The starting design was an 86-residue helical minibinder that lay with its second and third helices against the strands and loops of the bacterial large ribosomal subunit protein bL21. All structures and binding outcomes described here were computed, not measured.

Target sequence: MYAVIQDRGKQYVVKPGDRLRVDLLPAEAGSEVVFDRVLLTGGDAGIAVGRPVVDGVSVRAKVVAERKEAKIIVFKKKRRKRMRRKQGHRQRMTEVEVVSIG

Starting design: DIDEAILYLLRKLYELIDKLAGNPRYKESVRAARIIAEYIYRELDSGDLTPEERRQLYEDARSLVRQMRDMVKEAEEEEEEEEEEE

Predicted starting complex, target first:
């Protein structure tokens, strides 16, 4: 069984036991979070497509840890006085493990 | 061949997605359908599927195509109603 969830403008395909990184959540490791916007579910009973969401379905996940996105280095060819030595832009993310869909 | 059947259904799915792509009422449904089409393709391409898993993907793709076809029909009916009201 799998689902497509929407969280804060992003979509994820999830299955029980999957680990995924979502935008930072104000939640501690070990706590449970619930994703209520399920756009689609698939599995043994077939596909249910949301219009816009599938009613009565949510995805439960356990917070694993806070992670940082892979480092992205942006180089600019500018005069030295106006450019920082390094432009690091790493978004903080929350890693969660999907517990159940239903 | 079930793999070919799945690929055929994915082609049909993309056709239906294209018909709905410009309709804001179905924006989220279209996005979900694209994501699942890519997911099904990646699972099939991985080569790690059991025959039972392949059958499940086939059934999922077939059901999704049917539901997307219904959405296209609904969208066409809504467009006709709007034209008549003008």
């Amino acid at each position: 069984m799998y689902a497509v969830i929407q969280d804060r403008g992003k979509q994820y395909v999830v299955k029980p036991g999957d680990r995924l990184r979502v935008d930072l959540l104000p939640a501690e490791a070990g706590s449970e979070v619930v994703f209520d916007r399920v756009l689609l579910t698939g599995g043994d009973a077939g596909i249910a497509v949301g219009r816009p969401v599938v009613d009565g379905v949510s995805v439960r996940a356990k917070v694993v840890a806070e992670r940082k996105e892979a480092k992205i280095i942006v180089f600019k060819k500018k005069r030295r006085k106006r450019m920082r030595r390094k432009q690091g832009h790493r978004q903080r993310m929350t890693e969660v493990e999907v517990v159940s869909i239903g | 061949d079930i793999d070919e059947a799945i690929l055929y259904l994915l082609r049909k799915l993309y056709e239906l997605i294209d018909k709905l792509a410009g309709n804001p009422r179905y924006k989220e449904s279209v996005r979900a359908a694209r994501i699942i089409a890519e997911y099904i393709y990646r699972e099939l391409d991985s080569g790690d599927l059991t025959p039972e898993e392949r059958r499940q993907l086939y059934e999922d793709a077939r059901s999704l195509v049917r539901q997307m076809r219904d959405m296209v029909k609904e969208a066409e009916e809504e467009e006709e109603e709007e034209e008549e009201e003008e």

On helix 2, binder A32, I35, I36 and Y39 covered a largely nonpolar patch formed by target Y2, V4, V13, L39 and L40. Helix 3 followed the target loop from G43 to R51, with several side chains gathered around I47. Salt bridges joined binder E28 to target R37 and binder E74 to target R51.

## Mutant 1: A32K, Q67F

A32K with Q67F was predicted to weaken binding, and no reliable pose emerged. Binder A32 had rested against target L39, where a long, charged lysine may fit poorly. Binder Q67 had hydrogen-bonded to the backbone of target I47 and V49, which phenylalanine cannot do. The starting design remained the incumbent, the best design so far.

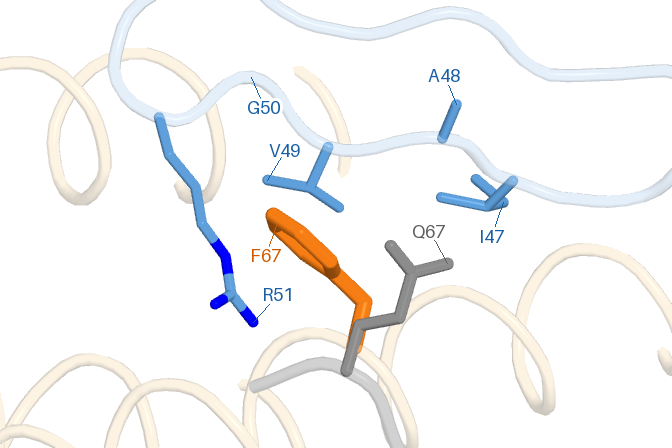
Q67F laid onto the earlier pose near target I47, V49 and G50, with the old side chain gray, the new one orange and target residues blue. Each close-up shows one of several predicted models, with close polar atoms joined by dashes; the text follows the consensus of the predictions, so the two can differ.

## Mutant 2: Y39V, S63L, E74K

The predicted effect of Y39V, S63L and E74K was negative. The complex could not be modelled with confidence, leaving the cause uncertain. Valine probably lacked the reach of binder Y39, which had contacted target V13 and K15, while leucine added bulk beside target I47. E74K put a positive charge where an acid had paired with target R51.

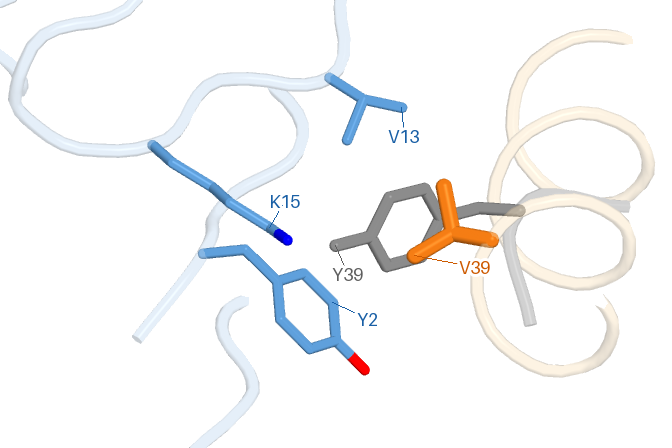
Y39V with target Y2, V13 and K15.

## Mutant 3: E28L, I36E, Y39M

Combining E28L, I36E and Y39M gave a mutant that scored below the incumbent and had no dependable pose. Binder I36 had sat among target Y2, V4, V13 and L40, where burying a carboxylate would probably be costly. The other mutations removed the groups that had bonded to target R37 and K15.

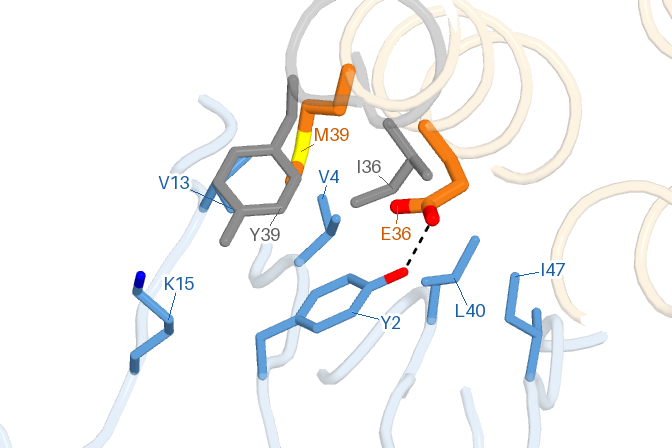
I36E and Y39M with target Y2, V4, V13, K15 and L40.

## Mutant 4: E15A, I36L, Y39W

E15A, I36L and Y39W were together predicted to strengthen binding. Binder L36 kept target Y2 and L40 but no longer reached V4 or V13. Binder W39 gave up the hydrogen bond to target K15 and lay against both Y2 and V13, suggesting that a broad ring suited this patch. Binder position 15, on helix 1, had no lasting target contact in either form. All three mutations were carried forward.

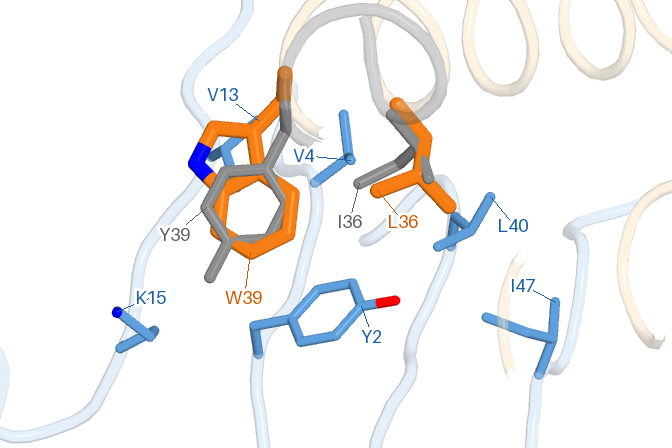
I36L and Y39W with target Y2, V4, V13, K15 and L40.

## Mutant 5: L36Y, E43R, S63A

With L36Y, E43R and S63A, the predicted effect was negative and the pose unresolved. Tyrosine may have brought an unsatisfied hydroxyl into the space binder L36 had filled beside target Y2 and L40. E43R placed a positive charge near target K15, which the glutamate had only grazed, and S63A trimmed a side chain touching target I47.

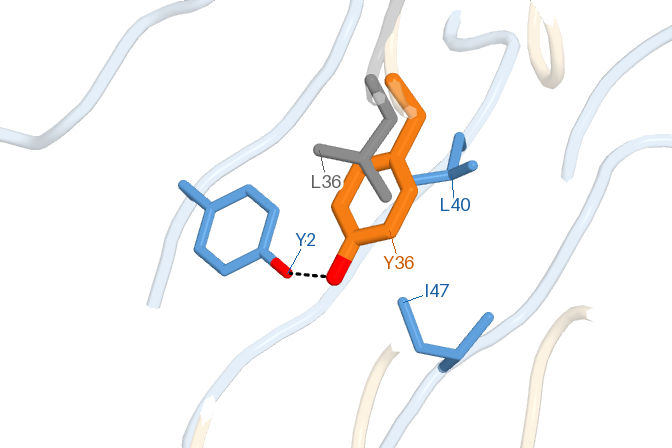
L36Y with target Y2, L40 and I47.

## Mutant 6: D18E, E28Q, S29Q

D18E, E28Q and S29Q left predicted binding essentially unchanged, and the incumbent stood. Binder Q29 retained serine's hydrogen bond to the backbone of target G50 and added packing against V49. Binder position 28 stayed on target P52, while position 18 remained outside the interface. Binder M71 and E74 lost their contacts with target R51, possibly offsetting any gain.

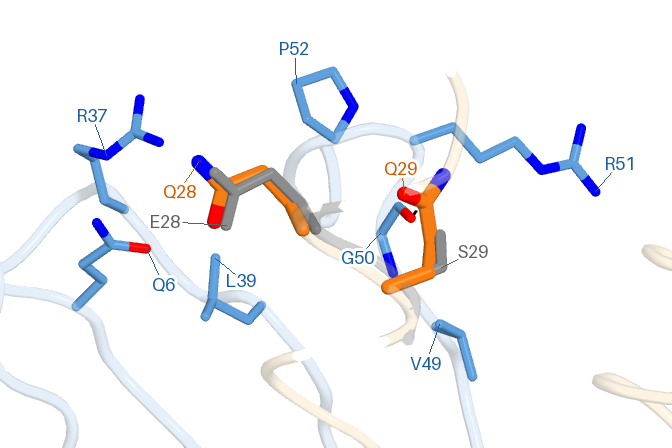
E28Q and S29Q with target R37, V49, G50 and P52.

## Mutant 7: R31T, I35T

The mutant carrying R31T and I35T scored above the incumbent and replaced it. Binder T31 kept the contact with target Q11 and added L39, while T35 touched target V4 and Q11 as isoleucine had. Binder E28 also reached target L39, although binder Q67 stopped packing against I47. The compact threonines may have let helix 2 settle more snugly on the strands.

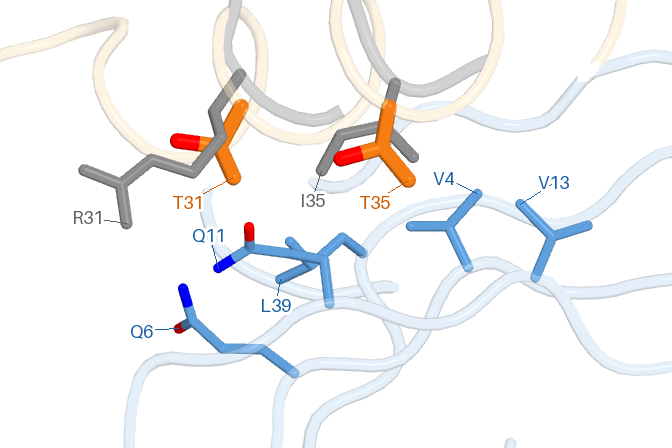
I35T and R31T with target V4, Q6, Q11 and L39.

## Mutant 8: S29Q, E52R, M71Y

S29Q, E52R and M71Y had a neutral predicted effect and were not retained. Binder R52 formed a new salt bridge with target D44, and Y71 covered target V49 and R51 as methionine had. Binder Q29 packed against target V49 but lacked the hydrogen bond to G50, so gains and losses may have cancelled.

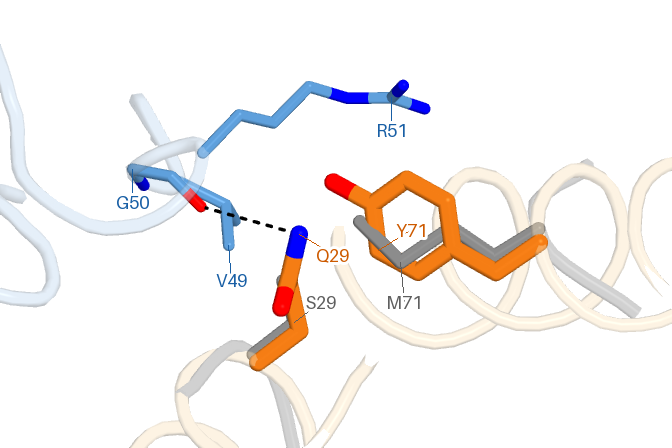
S29Q and M71Y with target V49, G50 and R51.

## Mutant 9: T31Q, T35Y

T31Q with T35Y was predicted to weaken binding sharply. Binder Y35 left target V4 to lie along Q11, Y12 and V13, hydrogen-bonding to the Q11 backbone, while binder Q31 only brushed target Q6 and Q11. Both binder positions 28 and 31 lost target L39, and binder W39 lost Y2. Despite added packing by binder Q67, the larger side chains appeared to disturb the seating of helix 2.

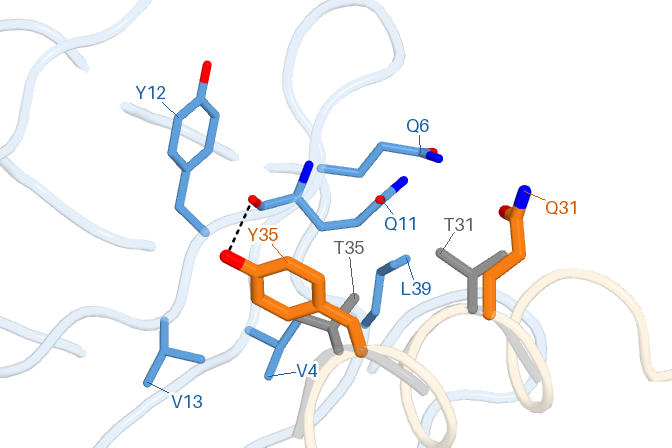
T35Y and T31Q with target V4, Q11, Y12, V13 and L39.

## Mutant 10: E28D, Q56M, D60E

Introducing E28D, Q56M and D60E had a strongly negative predicted effect. The shorter binder D28 kept the salt bridge to target R37 but lost L39, and M56 lost glutamine's hold on target G43. Binder E60 preserved the contacts with target Y2 and I47, yet binder W39 and S63 came away from those residues, respectively. The extra length at position 60 may have nudged the helices outward.

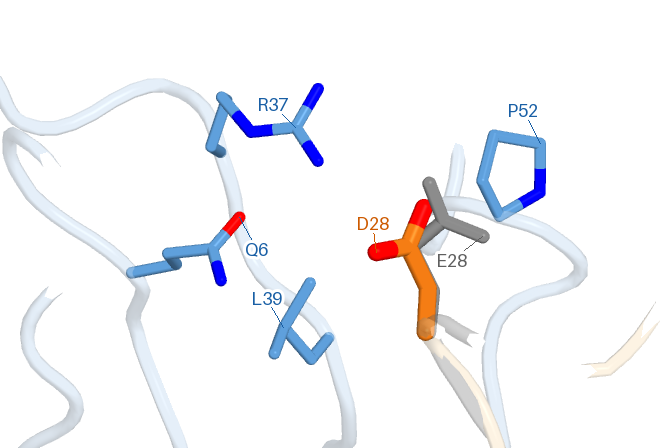
E28D with target R37, L39 and P52.

## Mutant 11: E28K, Q56E

E28K and Q56E together scored below the incumbent. Binder K28 kept its packing and hydrogen-bonded to target Q6, but replaced the salt bridge to R37 with a probably repulsive pairing of positive charges. Binder E56 lost target G43, perhaps because a carboxylate cannot donate a hydrogen bond to a backbone carbonyl. Binder W39 also lost target Y2, while Q67 regained packing on I47.

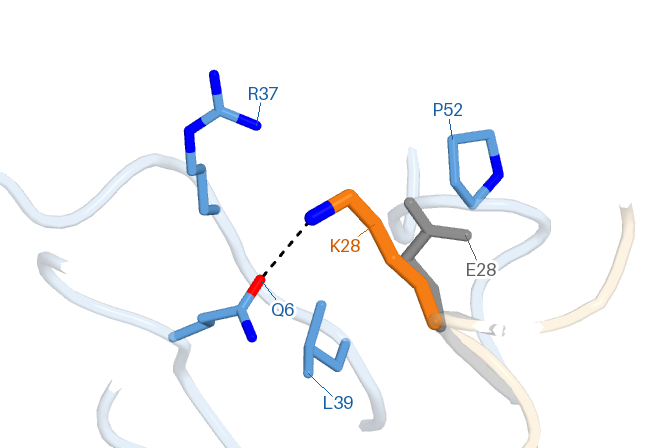
E28K with target Q6, R37, L39 and P52.

## Mutant 12: E28Q, Q67I

The mutant with E28Q and Q67I scored about level with the incumbent, which was kept. Binder Q28 lost target R37 and L39, retaining only P52. Binder I67 traded a backbone hydrogen bond for nonpolar packing on target I47 and V49. Either that packing compensated, or the salt bridge contributed little.

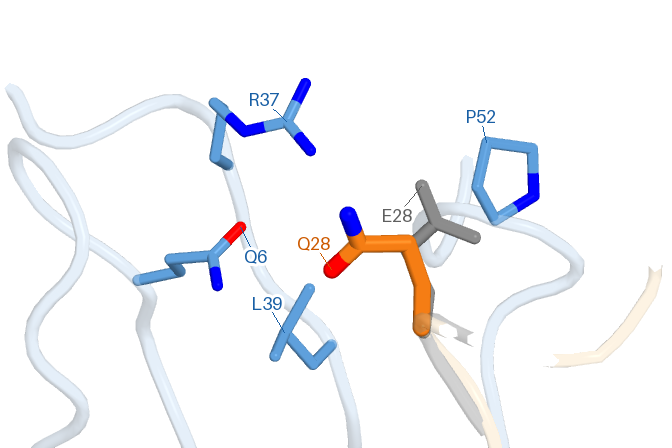
E28Q with target R37, L39 and P52.

## Mutant 13: D60I, S63L, E74W

D60I, S63L and E74W were predicted to weaken binding greatly, and no trustworthy pose was found. The mutations removed binder D60's hydrogen bond to target Y2 and binder E74's salt bridge to target R51. Two branched nonpolar side chains may also have crowded target I47.

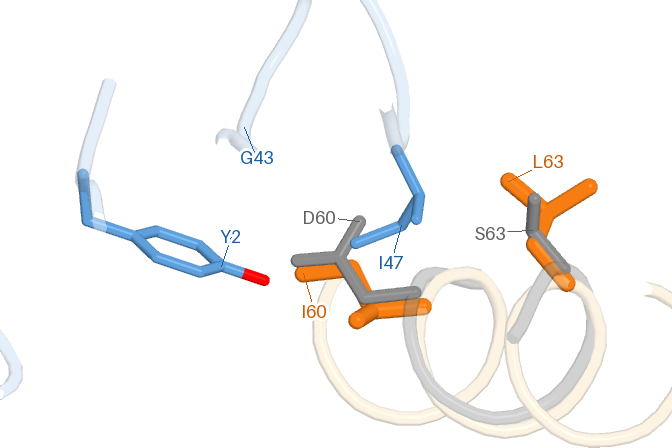
D60I and S63L laid onto the earlier pose near target Y2, G43 and I47.

## Mutant 14: A32S, L36P

For A32S with L36P, the predicted effect was strongly negative, with no convincing placement on the target. Proline probably distorted helix 2 where binder L36 had met target Y2 and L40. Serine also brought a hydroxyl to the nonpolar contact between binder A32 and target L39 and L40.

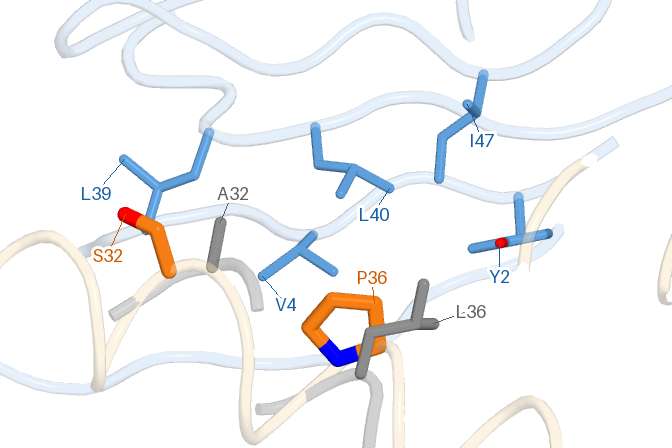
L36P and A32S with target Y2, L39 and L40.

## Mutant 15: L36F, S63R

L36F and S63R made no appreciable difference to predicted binding and were not carried forward. Binder F36 packed against target Y2 and L40 like leucine, showing room for a nonpolar ring. Binder R63 stayed on target I47, although D60 lost that contact. Size alone was therefore unlikely to explain the earlier losses involving positions 36 and 63.

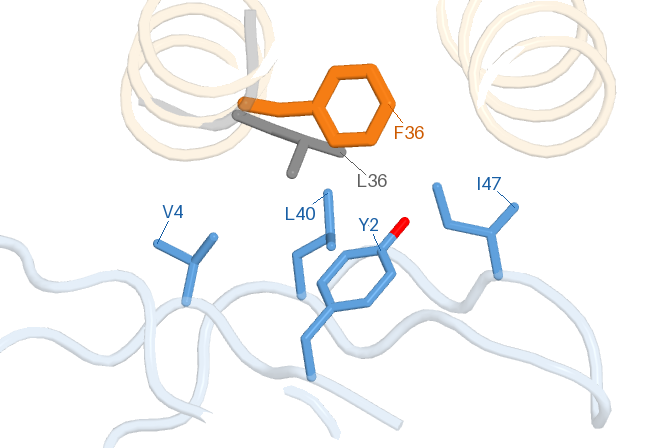
L36F with target Y2, V4, L40 and I47.

## Mutant 16: G22H, E86Q

G22H and E86Q had a positive predicted effect and entered the incumbent. Binder position 22 lay in a loop and position 86 at the C-terminus, and neither made lasting contact with the target before or after. The contacts did not explain the gain.

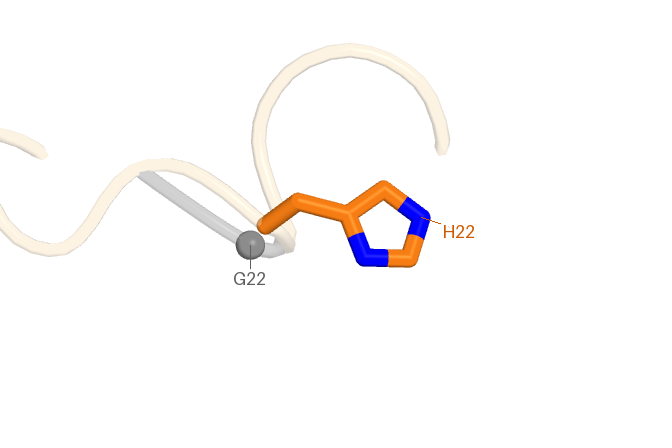
G22H, with no target residue close enough to be drawn.

## Mutant 17: D60S, Q67S

Shortening two side chains with D60S and Q67S was predicted to weaken binding. Binder S60 still hydrogen-bonded to target Y2 but no longer packed against Y2 or I47. Binder S67 lost the bond to the target I47 backbone and scarcely reached the loop. Binder T31, W39 and Q56 also lost contacts, suggesting a looser fit across both helices.

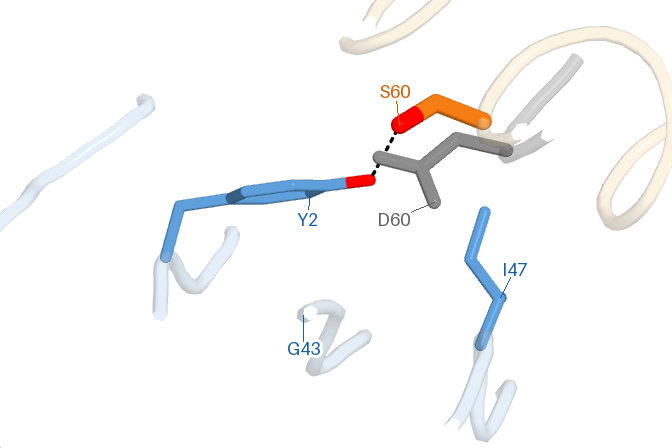
D60S with target Y2, G43 and I47.

## Mutant 18: S29Q, Q56T, E59R

With S29Q, Q56T and E59R, the design scored above the incumbent, and all three were adopted. Binder Q29 both packed against target V49 and bonded to the G50 backbone. Binder T56 kept only the packing on target G43, but R59 and D60 now hydrogen-bonded to that residue's backbone. These bonds may have outweighed lost packing by binder D60, S63 and M71. Since S29Q had appeared in two neutral mutants, it could not be credited alone.

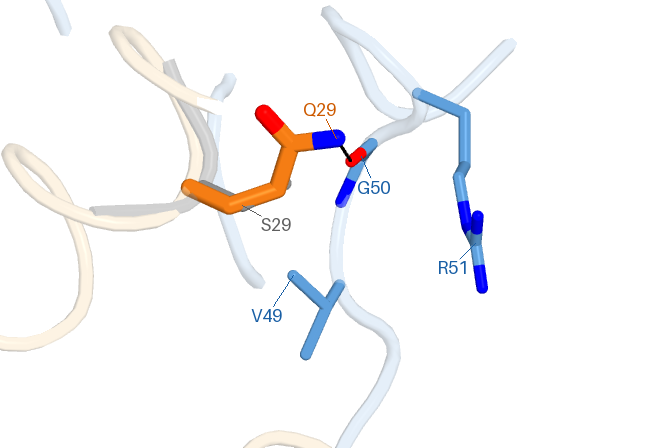
S29Q with target V49, G50 and R51.

## Mutant 19: E28Q, L36M, L64D

The combination of E28Q, L36M and L64D scored far below the incumbent and yielded no reliable pose. E28Q, which removed the charge facing target R37, had been tolerated twice, and methionine kept binder position 36 nonpolar. The likeliest cause was L64D, which put a charge where leucine had packed against target L40, though it was not tested alone.

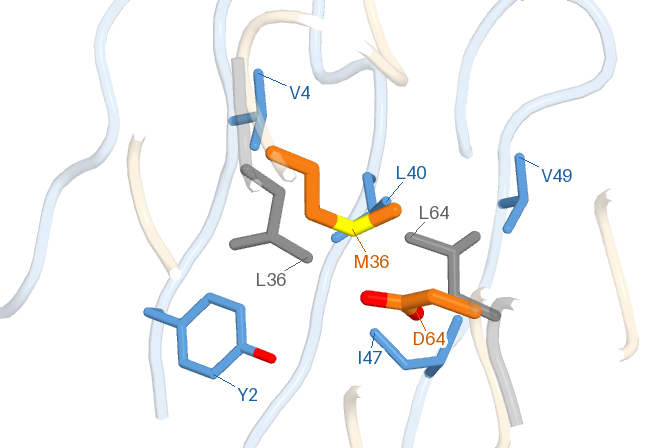
L36M and L64D laid onto the earlier pose near target Y2, V4, L40 and I47.

## Final design and target preferences

Mutant 18 was the best design overall, with a confidently modelled interface and predicted binding far stronger than at the start. It carried E15A, G22H, S29Q, R31T, I35T, I36L, Y39W, Q56T, E59R and E86Q.

Final sequence: DIDEAILYLLRKLYALIDKLAHNPRYKEQVTAARTLAEWIYRELDSGDLTPEERRTLYRDARSLVRQMRDMVKEAEEEEEEEEEEQ

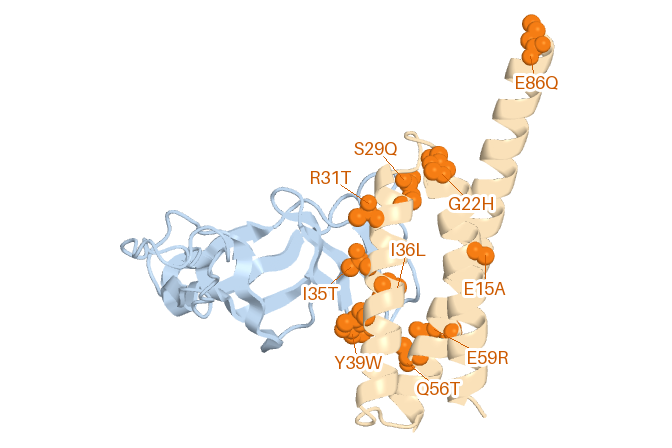
The final complex, with the target pale blue, the binder pale orange and side chains that differ from the start as orange spheres.

Because mutations always came in groups, individual preferences remained inferences. The predictions favored nonpolar cover over target Y2, V13, L39 and L40, provided by alanine at binder position 32, leucine or phenylalanine at 36, tryptophan at 39 and leucine at 64. Compact threonines at binder positions 31 and 35 suited the surface around target V4 and Q11.

Along the target loop, the predictions favored hydrogen bonds to the backbone, from binder Q29 to G50 and from binder R59 and D60 to G43, with binder T56 packed alongside. Aspartate at binder position 60 also engaged target Y2 and I47, and every mutant that replaced it scored lower. Glutamates at binder positions 28 and 74 complemented target R37 and R51, although glutamine was tolerated at 28.

The predictions argued against charges at binder positions 32, 36 and 64, proline within helix 2, tyrosine at 35, and lysine facing either target arginine.